A binder for this site on the Rieske domain-containing protein from Thioflexithrix psekupsensis has a mixed surface to cover. Greasy strand residues lie beside loops bearing acidic and aromatic side chains, so it must bury hydrocarbon without leaving polar groups unpartnered.

Target: MTQLDTDWLPLAELYQIPEQGCLFILVNDDLLLVGREGENVHCFEAKCPHLGYSLELGQVNGDSITCPFHKYRFSLKDGHCRNAICDNLTRYEVKIENQHAFVKFNR

Starting design, an 84-residue minibinder: VVKLSKREERNLIKRINENHESFVKEEGRMPTKKEARKIRRKIIKIYEQPFGRLSRKLLRKVRRAQRRLLRKMKRNPKKYLKNQ

This is the structural model for those sequences.
Amino acid sequence: MTQLDTDWLPLAELYQIPEQGCLFILVNDDLLLVGREGENVHCFEAKCPHLGYSLELGQVNGDSITCPFHKYRFSLKDGHCRNAICDNLTRYEVKIENQHAFVKFNR
Amino acid sequence: VVKLSKREERNLIKRINENHESFVKEEGRMPTKKEARKIRRKIIKIYEQPFGRLSRKLLRKVRRAQRRLLRKMKRNPKKYLKNQ
């Protein structure tokens, strides 16, 4: 009954996570976007909140990713849409242990 | 060379197919040869990051699956443009 809210799943070693752009990582069947500022790791679902299309075809430009179909542009730092009124990217909680990032799947 | 499990191989092909289907639904047309190759390459890169390449055998399997889907969509475009 509680398996939805307690799993920490491995993402990557810190050195593998870029400070410009992002790393696409599969965790189980979910595609995630991962970036960092130093030791602060940011993790989002790679899914545009507008119609739910996957972002793996999106264009990554420094600190943003643009959905290829409707051109919504999202910050890779905080997940907020920069060029329209749109829901934010789904953000996941991250922890760092021994230079390794882990993501929490709540629910 | 990165080794994928059978489940990971199926999911790779599923992502290839889903992204081509999404393209056709949203763009209202088939992808060009260049666009289809770009979609395939971007998705393969996700499975190769950060330090590996997929085997030639798997890459051939992926290309065959992509061609099969594109031929299906060309033969019945109405099926893939439905519902909007």
């Amino acid at each position: 009954m509680t398996q939805l809210d307690t799993d920490w799943l491995p993402l990557a070693e810190l050195y593998q996570i870029p400070e410009q752009g992002c790393l696409f990582i599969l965790v189980n069947d979910d595609l995630l976007l991962v970036g960092r500022e130093g030791e602060n790791v940011h993790c989002f679902e790679a899914k545009c909140p507008h119609l739910g299309y996957s972002l793996e075809l999106g264009q990554v430009n420094g600190d943003s990713i643009t959905c290829p179909f409707h051109k919504y542009r999202f910050s890779l730092k905080d997940g907020h849409c920069r060029n329209a009124i749109c829901d934010n990217l789904t953000r996941y909680e991250v922890k760092i242990e021994n230079q390794h990032a882990f993501v929490k799947f709540n629910r | 060379v990165v080794k994928l499990s059978k489940r990971e191989e199926r999911n790779l092909i599923k992502r290839i197919n889903e992204n081509h289907e999404s393209f056709v639904k949203e763009e209202g047309r088939m992808p060009t040869k260049k666009e289809a190759r770009k979609i395939r390459r971007k998705i393969i890169k996700i499975y190769e990051q950060p330090f590996g390449r997929l085997s030639r055998k798997l890459l051939r399997k992926v290309r065959r699956a992509q061609r099969r889907l594109l031929r299906k969509m060309k033969r019945n475009p109405k099926k893939y443009l439905k519902n909007q």

The binder's first helix runs along the target's loops, from Asp29 past Glu56 to Tyr53, Phe69 and His70. Its second helix covers the target's Leu57 and the strand residues Phe24, Leu26 and Leu31. Every structure and outcome here is a computed estimate, and nothing has been measured. Each round mutates the current lead, initially the starting design.

## Round 1: Positions 15, 22 and 42

The Arg15→Lys + Ser22→Phe + Lys42→Phe variant shows greatly reduced predicted binding. In the lead, Arg15 pairs with the target's Glu56, Ser22 fits against Tyr53 and Phe69, and Lys42 hydrogen-bonds to the backbone of Leu57 and Gly58. Phenylalanine cannot make those bonds, but with no reliable placement for the variant, blame is hard to assign.

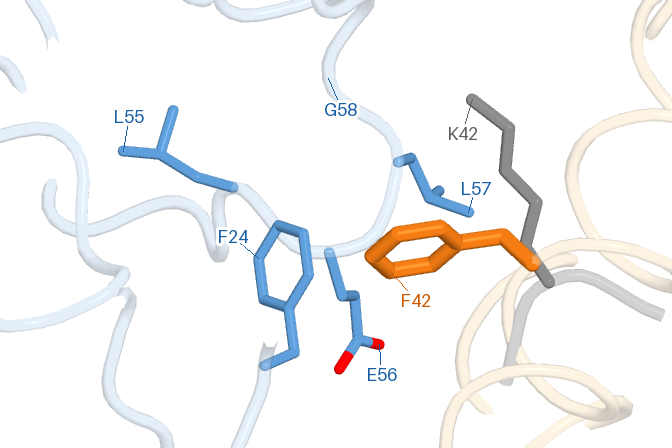
Lys42→Phe near the target's Leu57 and Gly58, with the old side chain gray, the new one orange and target residues blue. Here and below, any dashes link polar atoms that lie close in one sampled model; the text follows the consensus of the predictions, so the two can differ.

## Round 2: Position 26

Predicted binding after Glu26→Lys deteriorates sharply. Glu26, on the first helix, hydrogen-bonds to the target's Tyr53 and His70 and rests against Phe69. Lysine reverses the charge and cannot accept hydrogen bonds, which may explain why no dependable complex emerges.

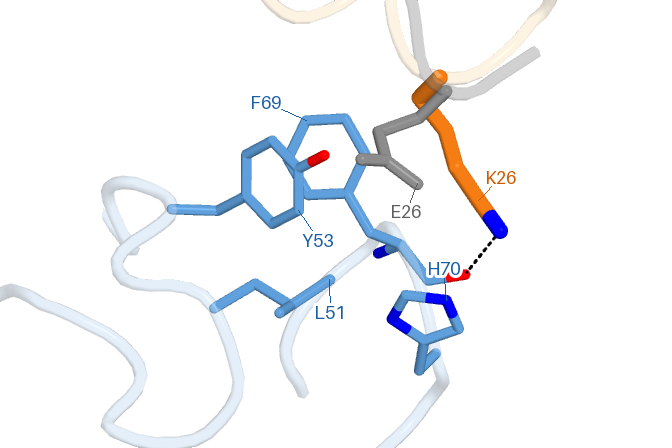
Glu26→Lys beside the target's Tyr53, Phe69 and His70.

## Round 3: Positions 15 and 25

Arg15→Glu + Lys25→Arg: a much worse binder in the prediction, with no settled position. Lys25 only grazes the target's Tyr53, whereas Arg15 bonds to Glu56 and the Asp29 backbone. Placing an acid among acids is the likelier problem.

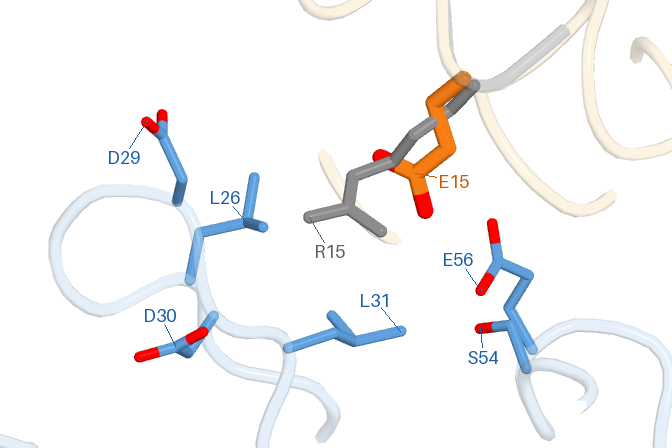
Arg15→Glu overlaid on the earlier pose, near the target's Asp29 and Glu56.

## Round 4: Positions 15 and 42

If the binder takes on Arg15→Leu + Lys42→Arg, its engagement will likely be severely impaired. Leucine cannot form the salt bridge to the target's Glu56, and arginine, though still positive, may fit the Leu57 backbone differently from lysine. The variant's placement is too uncertain to separate these explanations.

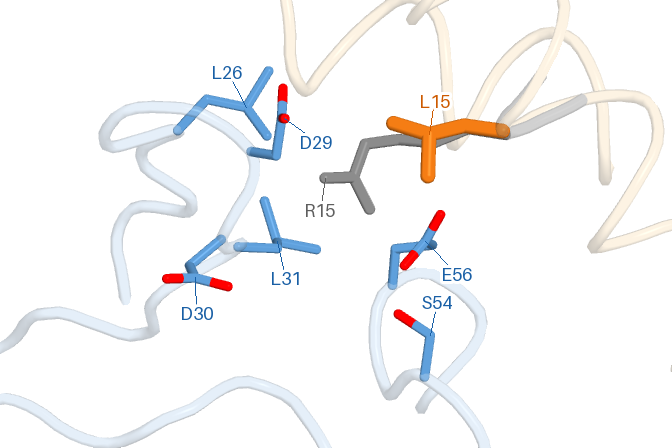
Arg15→Leu overlaid on the earlier pose, near the target's Asp29 and Glu56.

## Round 5: Positions 46, 49 and 77

The Ile46→Thr + Gln49→Lys + Pro77→Lys variant shows reduced predicted binding and an unresolved pose. Ile46, on the second helix, nestles among the target's Phe24, Leu26, Leu31 and Glu56, a patch that smaller, polar threonine probably covers poorly. Gln49 merely brushes Phe24, and Pro77 sits in a loop without lasting target contact.

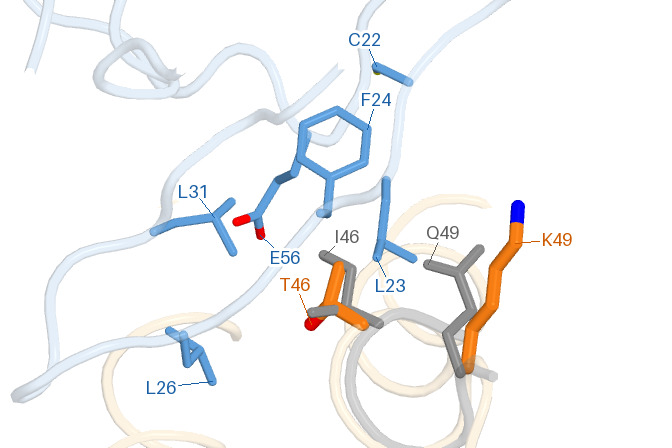
Ile46→Thr and Gln49→Lys near the target's Phe24, Leu26 and Leu31.

## Round 6: Positions 15, 26 and 50

Modelled binding after Arg15→Lys + Glu26→Val + Pro50→Val falls steeply, leaving no trustworthy pose. Valine cannot replace Glu26's hydrogen bonds to the target's Tyr53 and His70, and lysine lacks Arg15's broad donor group. Pro50 hardly reaches the target's Gln16. The effects cannot be separated.

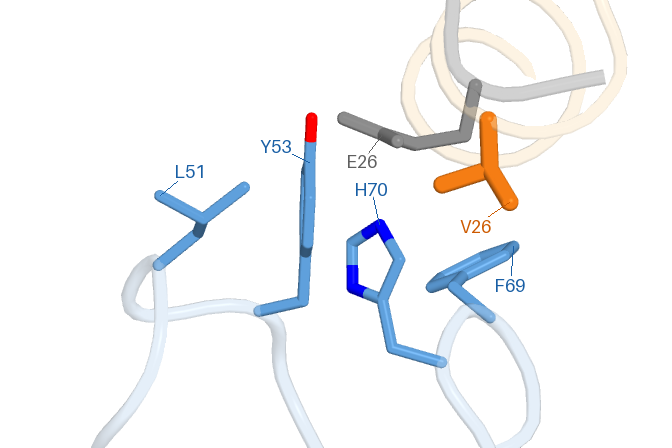
Glu26→Val overlaid on the earlier pose, near the target's Tyr53 and His70.

## Round 7: Position 43

Ile43→Gln: a worse predicted binder, with uncertain placement. Ile43 only skims the target's Glu56, so contacts do not explain the loss. Perhaps its hydrophobic bulk supports the second helix.

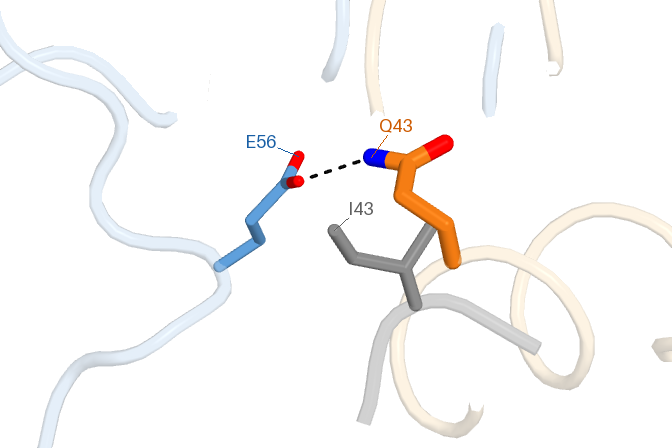
Ile43→Gln beside the target's Glu56.

## Round 8: Positions 19, 23 and 46

With Asn19→Glu + Phe23→Pro + Ile46→Pro, engagement will likely be badly impaired. No convincing complex forms. Asn19 hydrogen-bonds to the target's Glu56, which glutamate could repel. Phe23 leans on Phe69 and Ile46 on the strands, and prolines there risk distorting both helices.

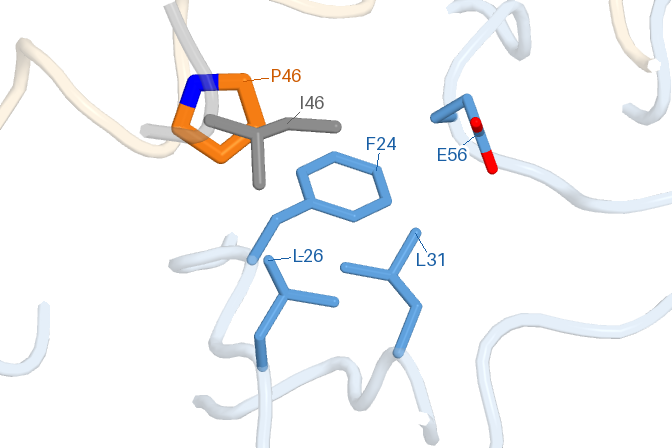
Ile46→Pro overlaid on the earlier pose, near the target's Phe24, Leu26 and Leu31.

## Round 9: Position 49

The Gln49→Trp variant shows greatly improved predicted binding and becomes the current lead. Where glutamine scarcely met the target's Phe24, tryptophan spreads across Ala12, Gln16, Leu23 and Ile25. Its broad ring probably buries greasy surface that was left uncovered. The binder's Ile43 also settles against Glu56.

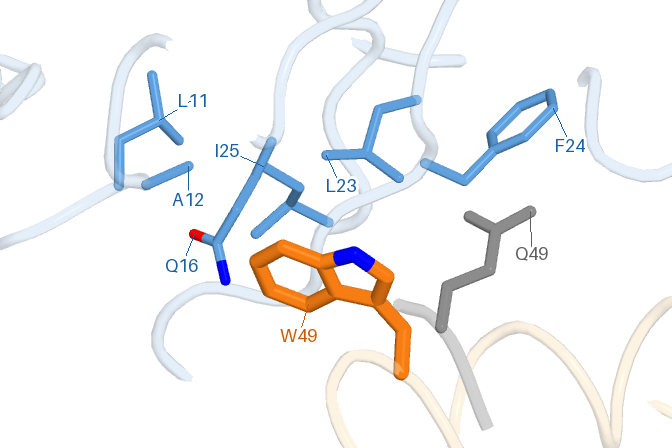
Gln49→Trp among the target's Ala12, Gln16, Leu23 and Ile25.

## Round 10: Positions 11, 23 and 26

Predicted binding after Asn11→His + Phe23→Ile + Glu26→Asp deteriorates. His11 touches the target's Leu26 and Asp29 but loses asparagine's hydrogen bond to Asp29. Ile23 still meets Phe69, and Asp26 still bonds to Tyr53 and His70. The lost bond or the smaller side chains could be responsible.

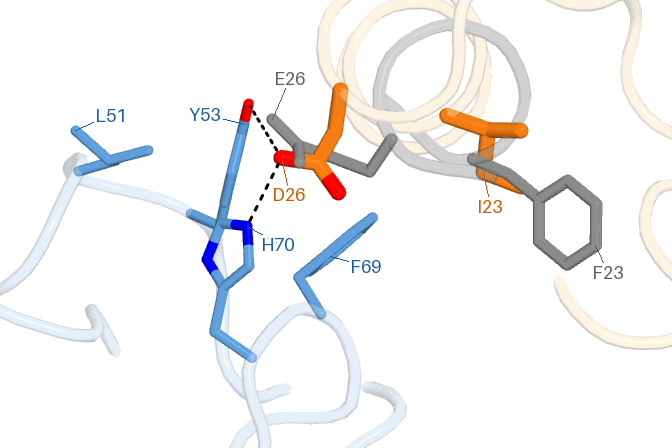
Glu26→Asp and Phe23→Ile beside the target's Tyr53, Phe69 and His70.

## Round 11: Positions 25 and 47

Lys25→Trp + Tyr47→Phe: a better predicted binder, and both mutations enter the lead. Trp25 still only grazes the target's Tyr53, while Phe47 stays on Leu26, which may suit a ring without a hydroxyl. Elsewhere, Arg7 and Asn11 close against Asp29, and Arg15 gains a hydrogen bond to Ser54. Neither mutation can be credited alone.

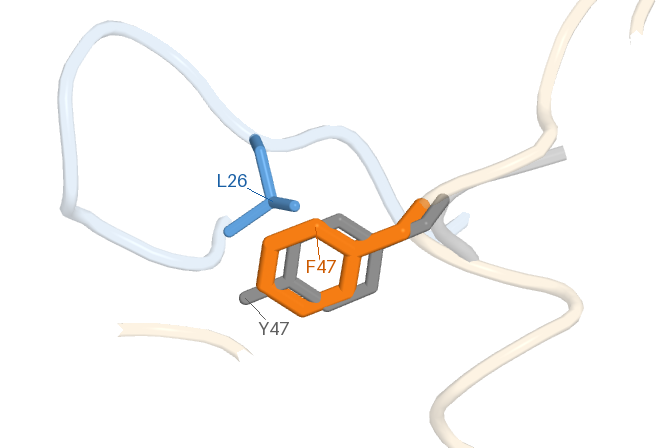
Tyr47→Phe against the target's Leu26.

## Round 12: Positions 22, 26 and 27

If the binder takes on Ser22→Tyr + Glu26→Gln + Glu27→Ser, engagement will likely be greatly impaired. The binder docks differently. Tyr22 leaves the target's Tyr53 and Phe69 for Pro10, Leu11 and Ile25. Gln26 gives up Tyr53 and His70, and Ser27 loses a faint touch on Pro68 and Phe69. Crowding at 22 or lost charge at 26 could drive the move.

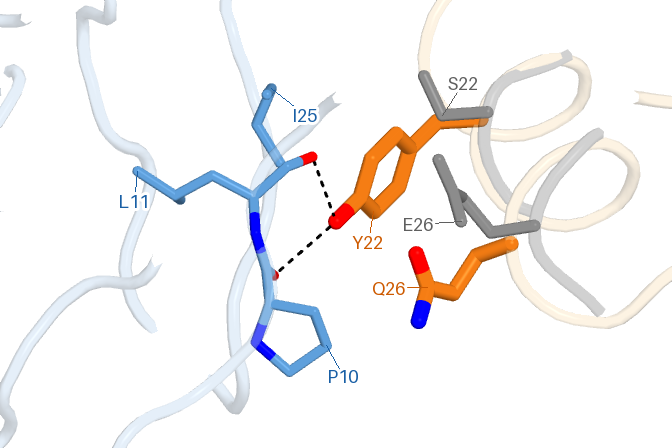
Ser22→Tyr and Glu26→Gln near the target's Pro10, Leu11 and Ile25, with the old binder overlaid on the new pose.

## Round 13: Position 7

The Arg7→Ile variant shows reduced predicted binding. Arginine forms a salt bridge with the target's Asp29, while isoleucine makes no stable contact. Asn11 also slips off Asp29, and the bonds from Arg15 to Ser54 and Asn19 to Glu56 vanish, suggesting that Arg7 steadies the first helix.

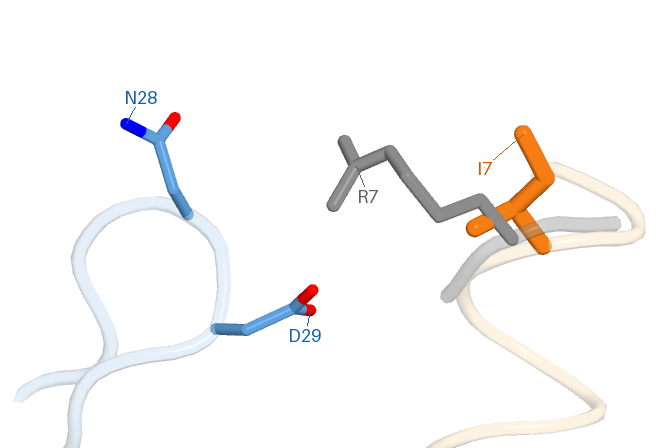
Arg7→Ile near the target's Asn28 and Asp29.

## Round 14: Positions 15, 19 and 42

Computed binding after Arg15→Ser + Asn19→Tyr + Lys42→Tyr deteriorates drastically, and no reliable pose remains. In the lead, all three residues bond to the target's Glu56, with Lys42 reaching its backbone. The replacements remove positive charge and probably crowd this loop.

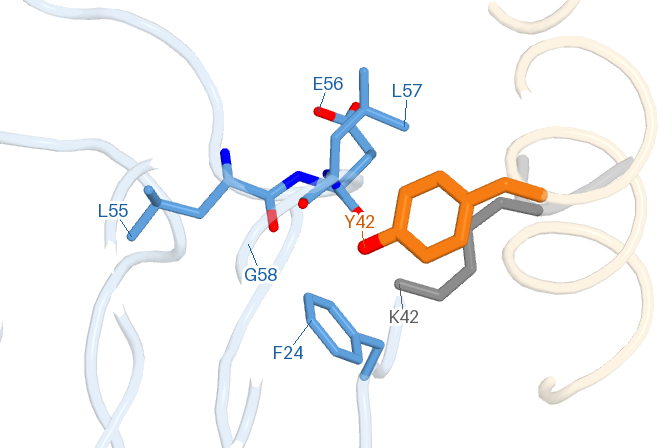
Lys42→Tyr overlaid on the earlier pose, near the target's Glu56 and Leu57.

## Round 15: Position 27

Glu27→Ser: essentially no change in predicted binding, so the lead stays. The light contact with the target's Pro68 and Phe69 disappears, as does Glu26's packing on His70. This edge position seems to matter little, pointing to the other mutations in round 12.

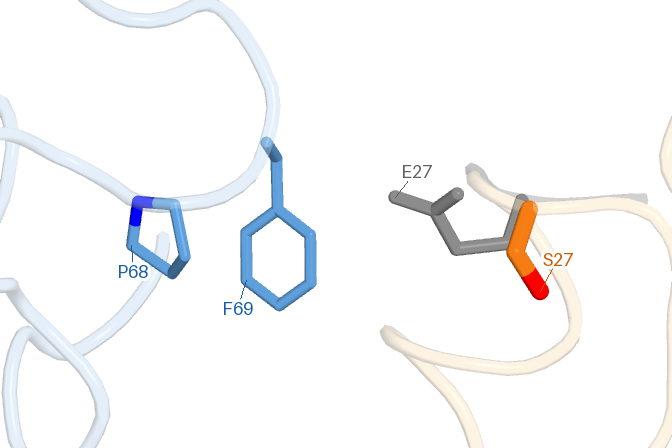
Glu27→Ser near the target's Pro68 and Phe69.

## Round 16: Position 7 again

With Arg7→Tyr, engagement will likely be impaired. Tyrosine touches and hydrogen-bonds to the target's Asp29, but cannot form a salt bridge. Asn11 again loses Asp29, and Arg15 loses Ser54. Together with the isoleucine result, this suggests that the charge matters.

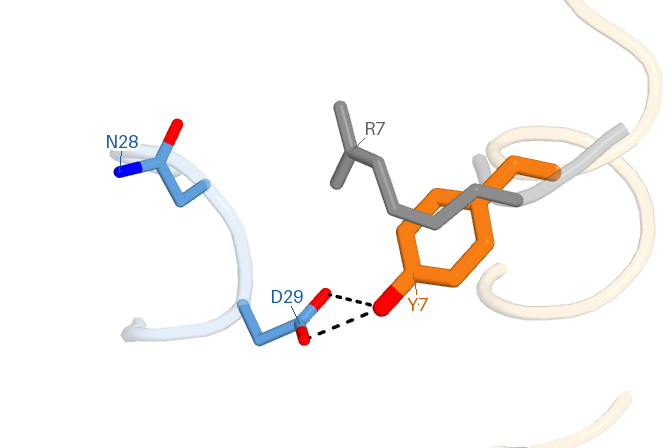
Arg7→Tyr beside the target's Asn28 and Asp29.

## Round 17: Position 26 again

The Glu26→Ile variant shows greatly reduced predicted binding. Isoleucine holds none of the contacts with the target's Tyr53, Phe69 and His70, and Asn19 loses its bond to Glu56. Despite its rings, this patch apparently needs a hydrogen-bonding partner.

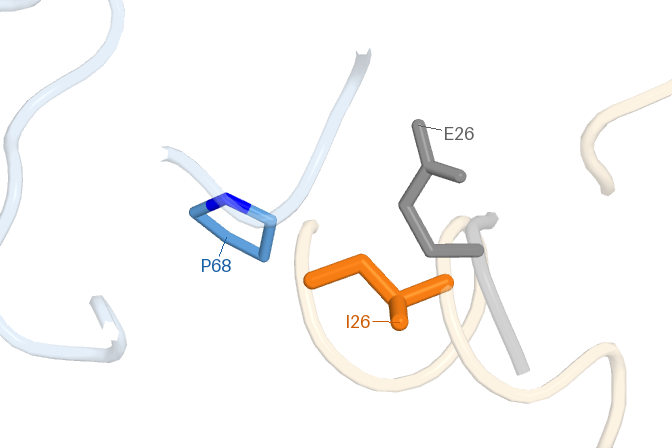
Glu26→Ile near the target's Pro68, with the old binder overlaid on the new pose.

## Round 18: Positions 50, 51 and 65

Predicted binding after Pro50→Asn + Phe51→Tyr + Ala65→Ser improves, and all three join the lead. Pro50 and Phe51 only brushed the target's Gln16. Now Asn50 hydrogen-bonds to the backbone of Phe24 and Leu26 and lies against Ile25 and Leu26, while Tyr51 also covers Leu26. Ser65, on the third helix, has no steady contact.

Arg7 gains Asn28, although Ile46 loses Leu26 and Leu31, and Trp49 loses Ala12. Pairing an amide with the strand's backbone plausibly outweighs these losses, but no variant isolates it.

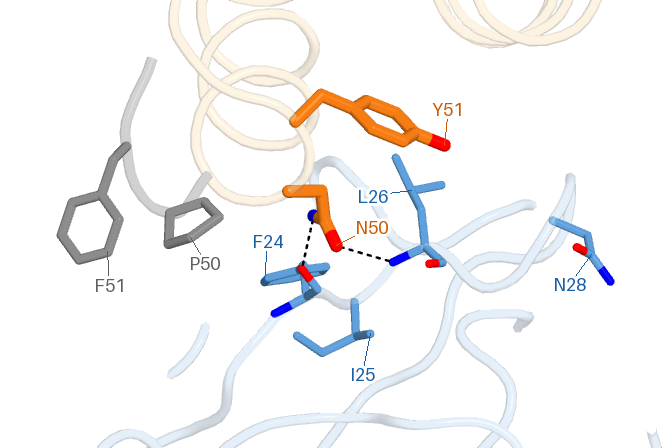
Pro50→Asn and Phe51→Tyr along the target's Phe24, Ile25 and Leu26, with the old binder overlaid on the new pose.

## What the target wants

The best design carries Lys25→Trp + Tyr47→Phe + Gln49→Trp + Pro50→Asn + Phe51→Tyr + Ala65→Ser. It is predicted to bind far better than the start, with a confidently modelled interface.

Final design: VVKLSKREERNLIKRINENHESFVWEEGRMPTKKEARKIRRKIIKIFEWNYGRLSRKLLRKVRRSQRRLLRKMKRNPKKYLKNQ

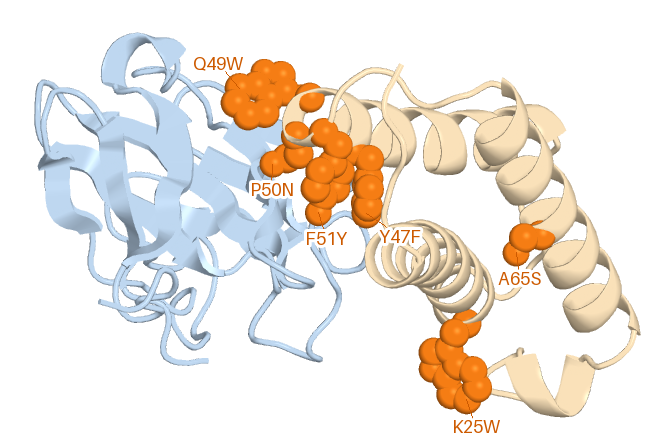
The final complex, with the target pale blue, the binder pale orange and side chains that differ from the start as orange spheres.

Facing the target's loops, the predictions favor polar partners: arginine at binder position 7 for Asp29, and glutamate at 26 for Tyr53 and His70. They also support keeping Arg15, Asn19 and Lys42 around Glu56, and a small residue at 22, though these were only mutated in combinations.

Along the strands, the predictions most clearly favor tryptophan at 49 over the target's Leu23 and Ile25. The preferred design also has isoleucines at 43 and 46, aromatic rings at 47 and 51 on Leu26, and an amide at 50 for the strand backbone. The predictions argue against removing charge at 7, placing hydrophobic or positive residues at 26, or making 43 polar and, less directly, against bulk at 22 and new prolines in the contacting helices.